# Side-chain swaps in an antibody Fv against a YCII-related protein

The target is a bacterial YCII-related domain-containing protein.

Target sequence: MARAQLLQFIYTLEPVRPEVVTDPNVWTEKDEQTFQRHWAYLSKATEEGIVILAGRAQDGQGPAICVFEAKSEAEARTFMESDPFVAEGFARARLHPFRVALQRKQKI

Starting Fv, with heavy chain (HC) and light chain (LC) each numbered sequentially: VH: QVQLKESGPGLVQPSQTLSLTCTVSGFSLSSVRRNWVRQATGRGLEWMGGVGSDGDAIYNSALKSRLTITRDTSKSQVFLKMHSLQSEDTATYYCARTVSLFMDKEYIMTAWGQGTTVTVSS VL: DIQMTQSPASLSASLGETVTIECRASEDILGGLAWYQQKPGKSPQLLIYNTVQLVTGVPSRFSGSGSGTQYSLKINSLQSEDVASYFCQHYEEYPWTFGGGTKLELK

Here is the predicted structure of the unmutated complex.
């Protein structure tokens, strides 16, 4: 039996306050709590196979991204907006339909 | 600014249990993780372990059998207890705070206490 | 456990020189590396995280580089206030470990 067809999406994250990317000393207690919820949200989604890859550029300039699967654009938007970084106003997000063209096997 | 201060005995005898307290002031009451790091004279730094905001503790495997790290958020305190002290446990003990980085679980130690020196002598 | 090997253990240099401190990890740490400065009699202070990112207030004469298992701290145009011990630290997995340190002194 074939699996249900899933579509792929990417969302980017841009912090409302850019300095949180480059200066760890500006993080507030609220910021750290929001991060904890965000980390839990994406970690669970990754374990469940919803998130294919999440990461960020390490140079303080490039994007932060989440690549994931959903049944529809509406479901994908709900997933993105439920990310605590987005829902709690820590970051702005933009959703795009996406295609994972190449992916290596996980390192052994 | 976040301020961390270690307190405890300066001198202990072998085989006794070390008890240290790290007291935190400023906005870091909910810091993601508080760590204990020690530095013996003439040796490098050793991460001992840390405890998260939820009380979950992670330990250096070399010390795990005799080390307990706990926290009391109502008093902004983190505790270290280490059993079976020996002379090699003579060191300066630091409390250090980690923070999370944007969209990445980074455990960098951005704020350090001044350290407390513990001497283990017979 | 990931072991960090730091070299040299000590280093003497003149004002205005460029110095480099090396740090090798026993396994790939994926850029999860920090550099700390510890001035005499003081606690360590974070200089650099994520291999290359300077903490706010750190002079631009400090820079970090590397990937995989090989990492470096570079100090251009050495100043007297740079006299300190320097430590690398990985945070890729537990336990977190430090390099053995490099004591930097003026000639």

Every structure and binding effect described here is computed, and none is measured.

## Round 1: HC V99T/L101Q

HC Val99 and Leu101, in CDR-H3, both rest against target Pro24. How does making them polar change affinity?

Result: It is predicted to rise, and this variant becomes the current lead. HC Thr99 only grazes target Pro24 and Glu32, but HC Gln101 hydrogen-bonds to target Arg56. LC Gln53 also gains contacts with target Val21 and Asp59. The new bonds may outweigh the lost packing, though neither swap is tested alone.

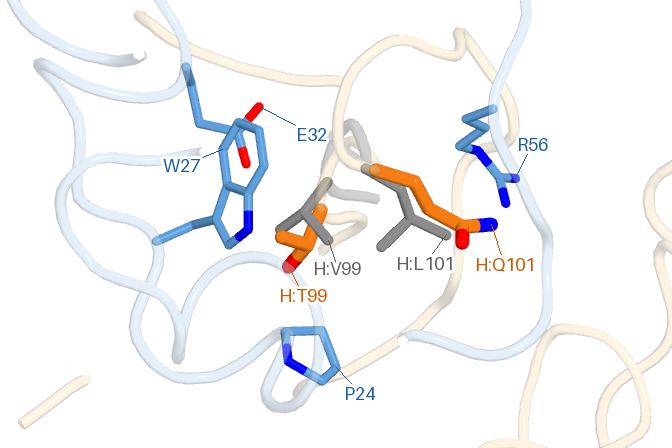
HC V99T/L101Q near target Pro24, Trp27, Glu32 and Arg56, with old side chains gray, new ones orange and target residues blue. Each close-up shows one of several predicted models, with close polar atoms joined by dashes; only those that persist from model to model count as bonds in the text.

## Round 2: HC Q101E/K105P

HC Gln101 bonds to target Arg56, and HC Lys105 lies against target Trp39. Is the binder improved by glutamate and proline here?

Result: It appears not; predicted binding worsens sharply. No reliable binding pose emerges, so contacts cannot explain the drop. Adding an acid while removing a base makes CDR-H3 more negative, which may suit this acid-rich site poorly despite target Arg56.

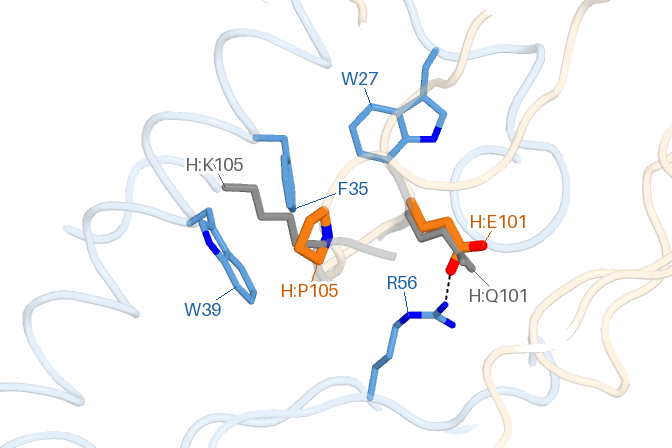
HC Q101E/K105P with target Trp27, Phe35, Trp39 and Arg56.

## Round 3: HC S30Y/V32H/T99F and LC T56H

HC Ser30 hydrogen-bonds to target Glu29, HC Val32 meets target Glu32, and HC Thr99 brushes target Pro24 and Glu32. LC Thr56 bonds to target Asp23. What is putting rings at all these positions likely to do to binding?

Result: Likely diminish it greatly, by the prediction. The Fv can no longer be placed on the target with confidence. Crowding or lost hydroxyl bonds are plausible causes, but no single swap can be blamed.

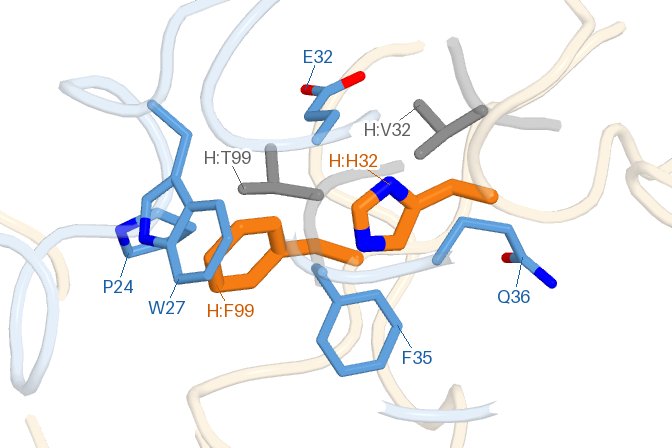
HC V32H/T99F with target Pro24, Trp27, Glu32, Phe35 and Gln36.

## Round 4: HC T99F

HC Thr99 makes only glancing contact with target Pro24 and Glu32. Which binds more tightly, the phenylalanine variant or the current lead?

Result: Neither; they are modelled as equivalent, and threonine stays. HC Phe99 settles against target Pro24 while HC Ile108 loses that contact, which looks like an even trade. This swap alone does not reproduce the collapse in round 3.

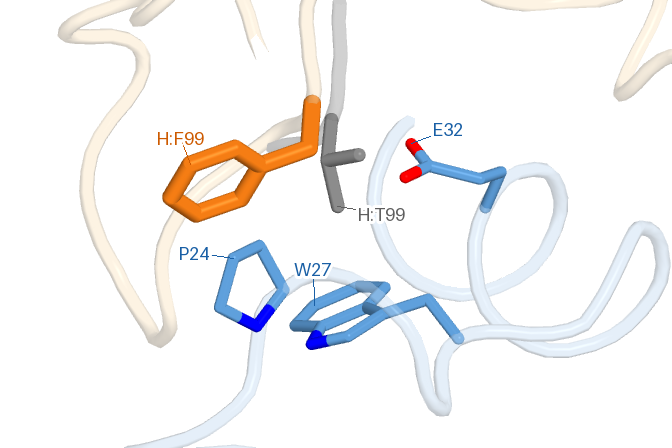
HC T99F beside target Pro24, Trp27 and Glu32.

## Round 5: HC K105P

HC Lys105, in CDR-H3, leans on Trp39 in a target helix. How does proline alone change affinity?

Result: It probably raises it, according to the computation, and the swap is kept. HC Pro105 touches both target Phe35 and Trp39, although a salt bridge from HC Glu106 to target Arg56 disappears. The compact nonpolar ring plausibly suits these aromatics and may steady the loop. Suspicion for round 2 now falls on HC Q101E, alone or in combination.

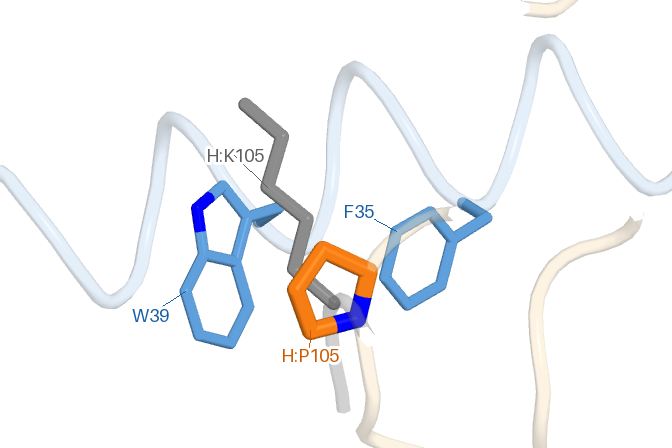
HC K105P beside target Phe35 and Trp39.

## Round 6: HC S53F

HC Ser53, in CDR-H2, just reaches target Gln36. Is the binder improved by phenylalanine there?

Result: It appears not; predicted binding is about the same, and serine stays. HC Phe53 makes fuller contact with target Gln36, but a hydrophobic ring probably earns little against a polar amide.

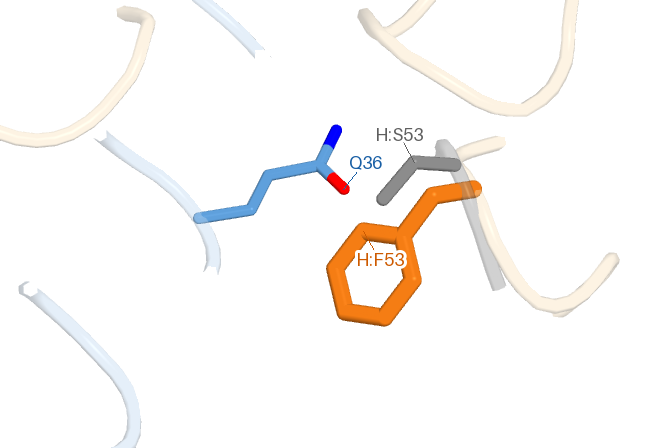
HC S53F beside target Gln36.

## Round 7: HC S30T/R34I and LC L30E/Q53V

In CDR-H1, HC Ser30 now skims target Gln36, and HC Arg34 has no lasting target contact. LC Leu30 grazes target Gln58, while LC Gln53 rests on target Asp59. What are these swaps likely to do to binding?

Result: They are predicted to diminish it severely, leaving no trustworthy pose to inspect. An acid near the target's Asp59 loop could be repelled, or losing HC Arg34 could disturb the Fv itself. The effects cannot be separated.

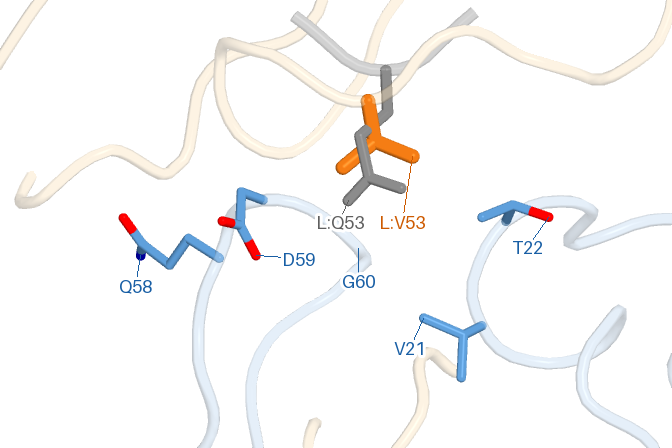
LC Q53V with target Val21, Thr22, Gln58, Asp59 and Gly60.

## Round 8: HC S100P/T110A

HC Ser100 sits against target Trp27 and Phe35 and hydrogen-bonds to target Glu32 through its backbone and side chain. HC Thr110 touches target Pro24. Which binds more tightly, this CDR-H3 variant or the current lead?

Result: The variant is predicted to, and both swaps carry forward. HC Pro100 cannot donate those bonds, but nestles against target Trp27, Glu32 and Phe35. HC Ala110 still touches target Pro24, and HC Arg97 gains a salt bridge to target Glu32 and a bond to the backbone of target Trp27. A better-seated loop may explain the gain, with credit belonging to the pair.

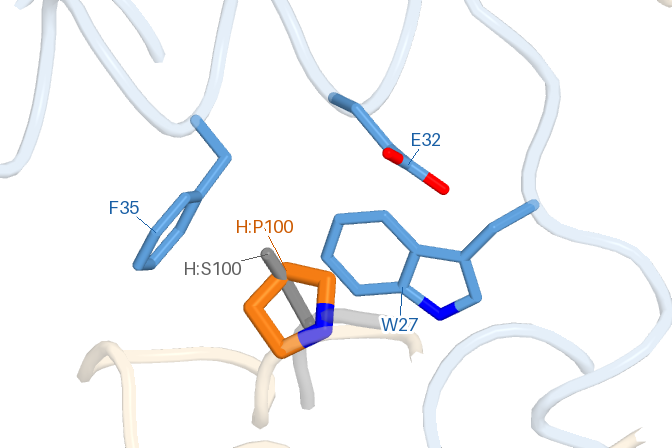
HC S100P among target Trp27, Glu32 and Phe35.

## Round 9: HC V32I/S53F

HC Val32 contacts target Glu29 and Glu32, while HC Ser53 now has no steady partner on the target. How does enlarging both change affinity?

Result: It is expected to fall, so the current lead stands. HC Phe53 reaches target Gln33 and Gln36, but HC Ile32 scarcely meets target Glu32. The bond from HC Ser30 to target Glu29 goes, as does contact between HC Pro100 and target Glu32. In this setting, the added bulk may unsettle the fit along the helix.

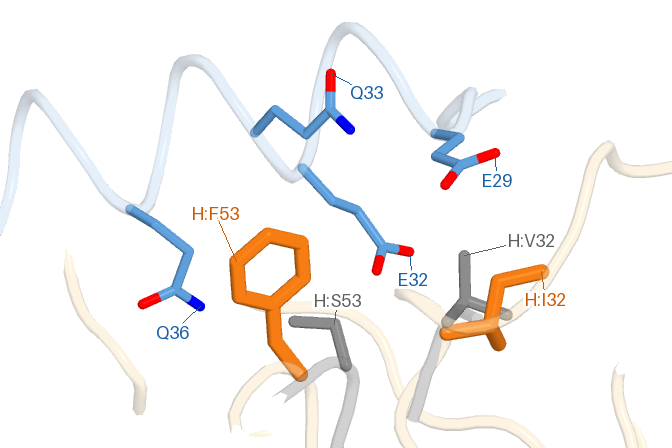
HC V32I/S53F with target Glu29, Glu32, Gln33 and Gln36.

## Round 10: LC Y49W/V52I

The framework residue LC Tyr49 bonds to the backbone of target Val21 and lies against target Pro24. LC Val52, in CDR-L2, touches target Asp59. Is the binder improved by larger side chains here?

Result: It appears not; computed binding hardly moves, and neither swap is kept. LC Trp49 covers target Val21, Thr22 and Pro24 but lacks the tyrosine's hydrogen bond, while LC Ile52 keeps the same partner. Broader packing seems to be offset by bonds lost here and nearby.

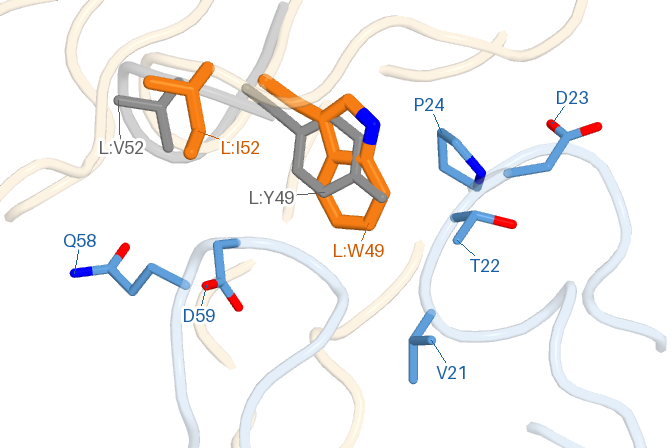
LC Y49W/V52I with target Val21, Thr22, Pro24 and Asp59.

## Round 11: LC N50S/L54I

In CDR-L2, LC Asn50 rests against target Gln58, and LC Leu54 lightly brushes target Thr22. What are these conservative swaps likely to do to binding?

Result: Likely nothing, as modelled, so the current lead remains. The shorter LC Ser50 only skims target Arg56 and Gln58, and LC Ile54 stays marginal. The asparagine's contact apparently contributes little.

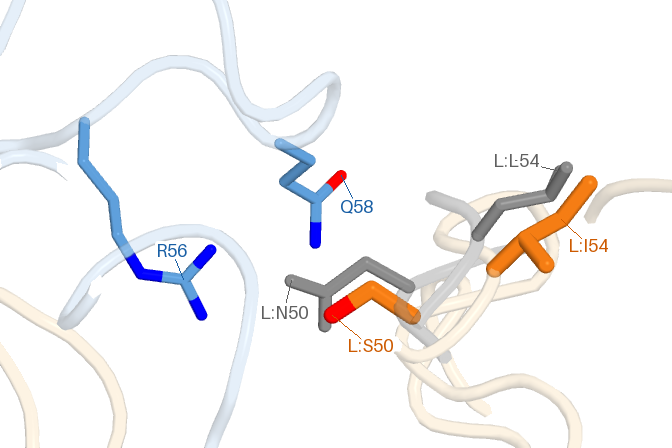
LC N50S/L54I with target Arg56 and Gln58.

## Round 12: HC D56K and LC L30F/G32Y/Q53I

HC Asp56 and LC Gly32 make no stable target contact, and LC Leu30 grazes target Gln58. LC Gln53 bonds to the backbones of target Val21 and Gly60 and touches target Asp59. Which binds more tightly, this variant or the current lead?

Result: The variant, by prediction, and it becomes the current lead. LC Ile53 trades hydrogen bonds for packing against target Val21, Asp59 and Gly60. The backbone of LC Phe30 bonds to target Gln58, and LC Tyr32 brushes target Arg56 and Gln58. Target Glu32 gains a bond from HC Tyr107 and loses its bridge to HC Arg97. HC Lys56 has no steady contact, though its charge may complement the acidic site from a distance. Packing and charge could both help, but no swap is isolated.

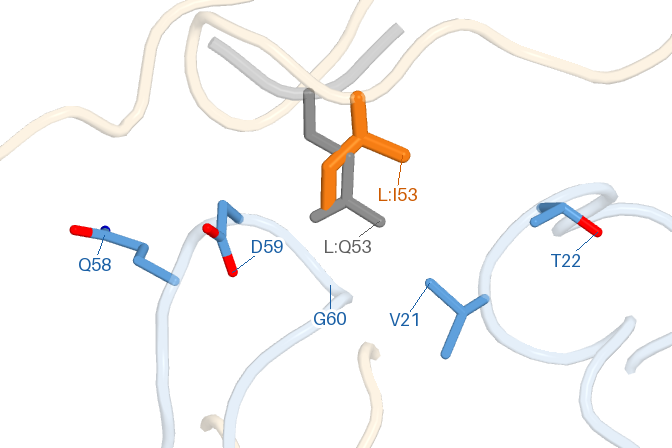
LC Q53I with target Val21, Thr22, Gln58, Asp59 and Gly60.

## Round 13: HC R33T

HC Arg33, in CDR-H1, has only faint contact with target Glu32. How does threonine change affinity?

Result: The prediction leaves it essentially unchanged, and arginine stays. HC Thr33 hydrogen-bonds to target Glu32, and neighboring contacts shuffle around target Glu29. The new bond may simply make up for lost charge attraction.

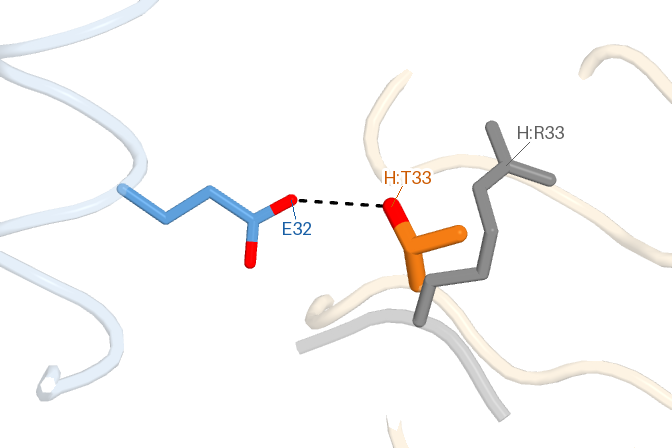
HC R33T beside target Glu32.

## Round 14: HC V32I/G52E

HC Val32 now bonds to target Glu32 through its backbone, and HC Gly52, in CDR-H2, has no consistent target contact. Is the binder improved by this pair?

Result: It appears not; modelled binding is level, and the pair is dropped. HC Ile32 leans on target Glu29, while HC Glu52 finds no partner. Target Glu32 regains HC Arg97 but loses its bond to HC Tyr107, suggesting an even exchange.

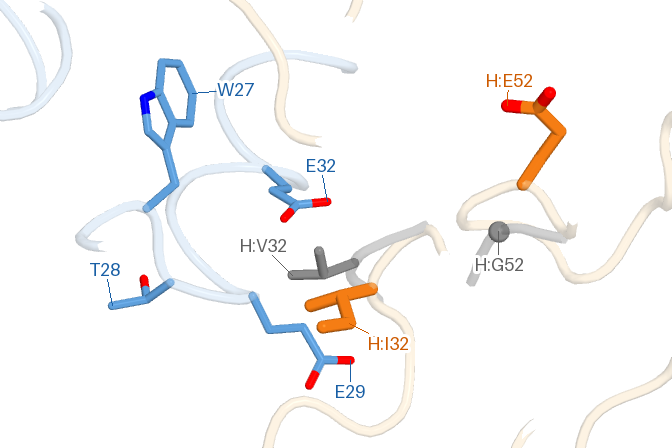
HC V32I/G52E with target Trp27, Thr28, Glu29 and Glu32.

## Round 15: HC M103N

HC Met103, in the middle of CDR-H3, fits against Leu13, Arg56 and Ala64 on the target's strands. What is asparagine likely to do to binding?

Result: Likely nothing, the computation suggests, and methionine stays. HC Asn103 gives up target Leu13 but keeps the other partners, and hydrogen-bonds to target His38 and the backbone of target Gly55. These polar groups apparently compensate for the lost hydrophobic contact.

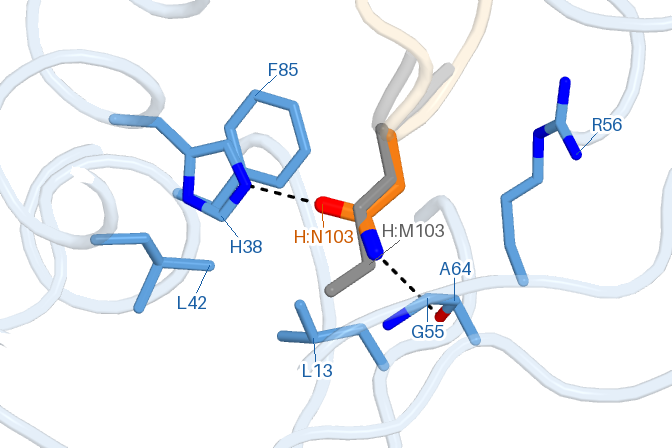
HC M103N among target Leu13, His38, Gly55, Arg56 and Ala64.

## Round 16: HC V32I/S53F

The pair from round 9 meets a different current lead, in which the HC Val32 backbone bonds to target Glu32 and HC Ser53 has no firm contact. Which binds more tightly, the variant or the current lead?

Result: Neither; they are predicted to be equivalent, so nothing is carried forward. HC Phe53 rests on target Gln36, and HC Ile32 again only grazes target Glu32. The earlier penalty seems to depend on the surrounding residues.

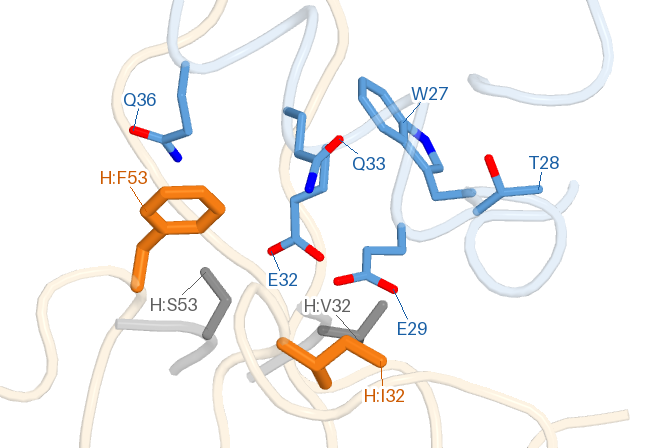
HC V32I/S53F with target Trp27, Glu29, Glu32, Gln33 and Gln36.

## Round 17: HC S28D/R33I/P100I/Y107H

HC Ser28 and Arg33 brush target Glu29 and Glu32, respectively. HC Pro100 sits against target Trp27, Glu32 and Phe35, and HC Tyr107 hydrogen-bonds to target Glu32 and Gln36. How do these swaps change affinity?

Result: They are predicted to lower it, and none is kept. HC Ile100 retains the proline's partners, but HC Asp28, Ile33 and His107 make no steady target contact. Losing the tyrosine's bonds and shifting the charge toward negative beside an acidic helix may both contribute.

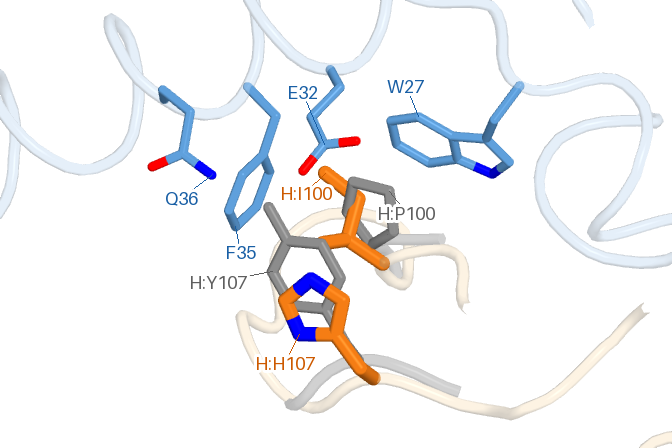
HC P100I/Y107H with target Trp27, Glu32, Phe35 and Gln36.

## Round 18: HC R97S/M103L and LC G31Q/V55S

HC Arg97 hydrogen-bonds to target Asn25 and the backbone of target Trp27, and HC Met103 contacts target Leu13, Arg56 and Ala64. LC Gly31 skims target Gln58, while LC Val55 lies against target Pro24. Is the binder improved by these swaps?

Result: It appears not; predicted binding is far worse, with no dependable pose. Serine probably replaces neither the arginine's reach nor the valine's nonpolar surface, although the other swaps could also be responsible.

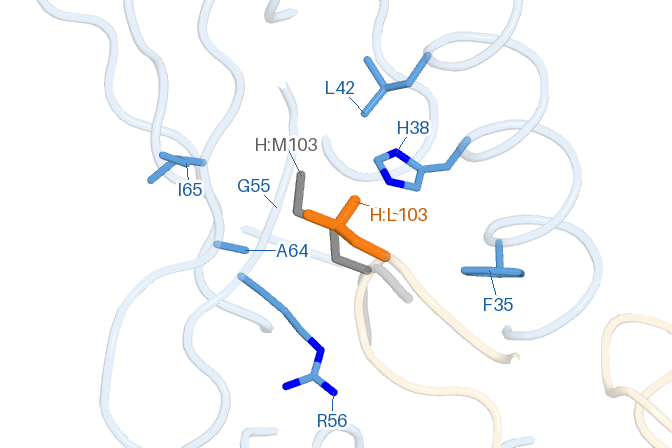
HC M103L among target Phe35, His38, Leu42, Arg56 and Ala64.

## Which design comes out ahead?

The round 12 design is the overall best, with a confidently modelled interface and far better predicted binding than the start. It carries HC D56K/V99T/S100P/L101Q/K105P/T110A and LC L30F/G32Y/Q53I.

Final sequence: VH: QVQLKESGPGLVQPSQTLSLTCTVSGFSLSSVRRNWVRQATGRGLEWMGGVGSDGKAIYNSALKSRLTITRDTSKSQVFLKMHSLQSEDTATYYCARTTPQFMDPEYIMAAWGQGTTVTVSS VL: DIQMTQSPASLSASLGETVTIECRASEDIFGYLAWYQQKPGKSPQLLIYNTVILVTGVPSRFSGSGSGTQYSLKINSLQSEDVASYFCQHYEEYPWTFGGGTKLELK

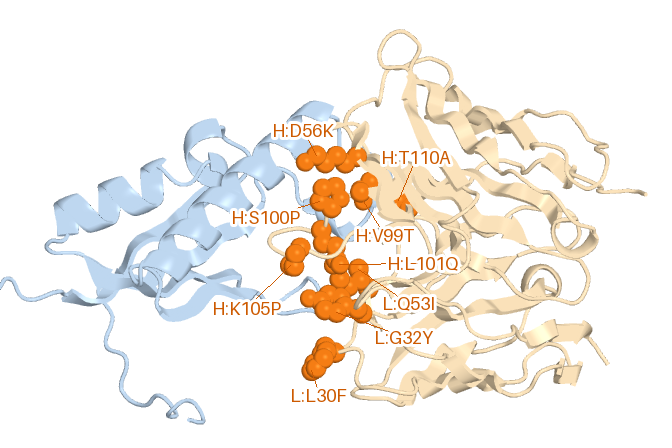
The whole final complex, with the target pale blue, the binder pale orange and side chains that differ from the start as orange spheres.

## What does this target want from a binder?

The predictions favor an interface built on CDR-H3. HC Phe102, never swapped, sits among target Leu13, Pro15, Ala64, Phe85, Phe90 and Ala91, while HC position 103 accepts methionine or asparagine. Target Arg56 takes a hydrogen bond from the neutral HC Gln101 and a salt bridge from HC Asp104. Prolines at HC 100 and 105 suit the aromatic surface of target Trp27, Phe35 and Trp39, though only HC K105P shows a gain on its own.

Around that core, the models favor long hydrogen-bond donors: HC Arg97 for target Asn25 and Trp27, and HC Tyr107 for target Glu32 and Gln36. Target Pro24 is covered by nonpolar surface from HC Ile108 and Ala110 and LC Tyr49 and Val55. LC Ile53 spans target Val21 and the Asp59 loop.

Extra bulk at HC 32, 53 and 99 or LC 49 and 52 brings no predicted benefit, even when it adds contacts. Combinations that make the binder more negative while altering established contacts fare worse, often far worse, although charge is never isolated as the cause. The predictions argue for avoiding such combinations and keeping the CDR-H3 contacts intact.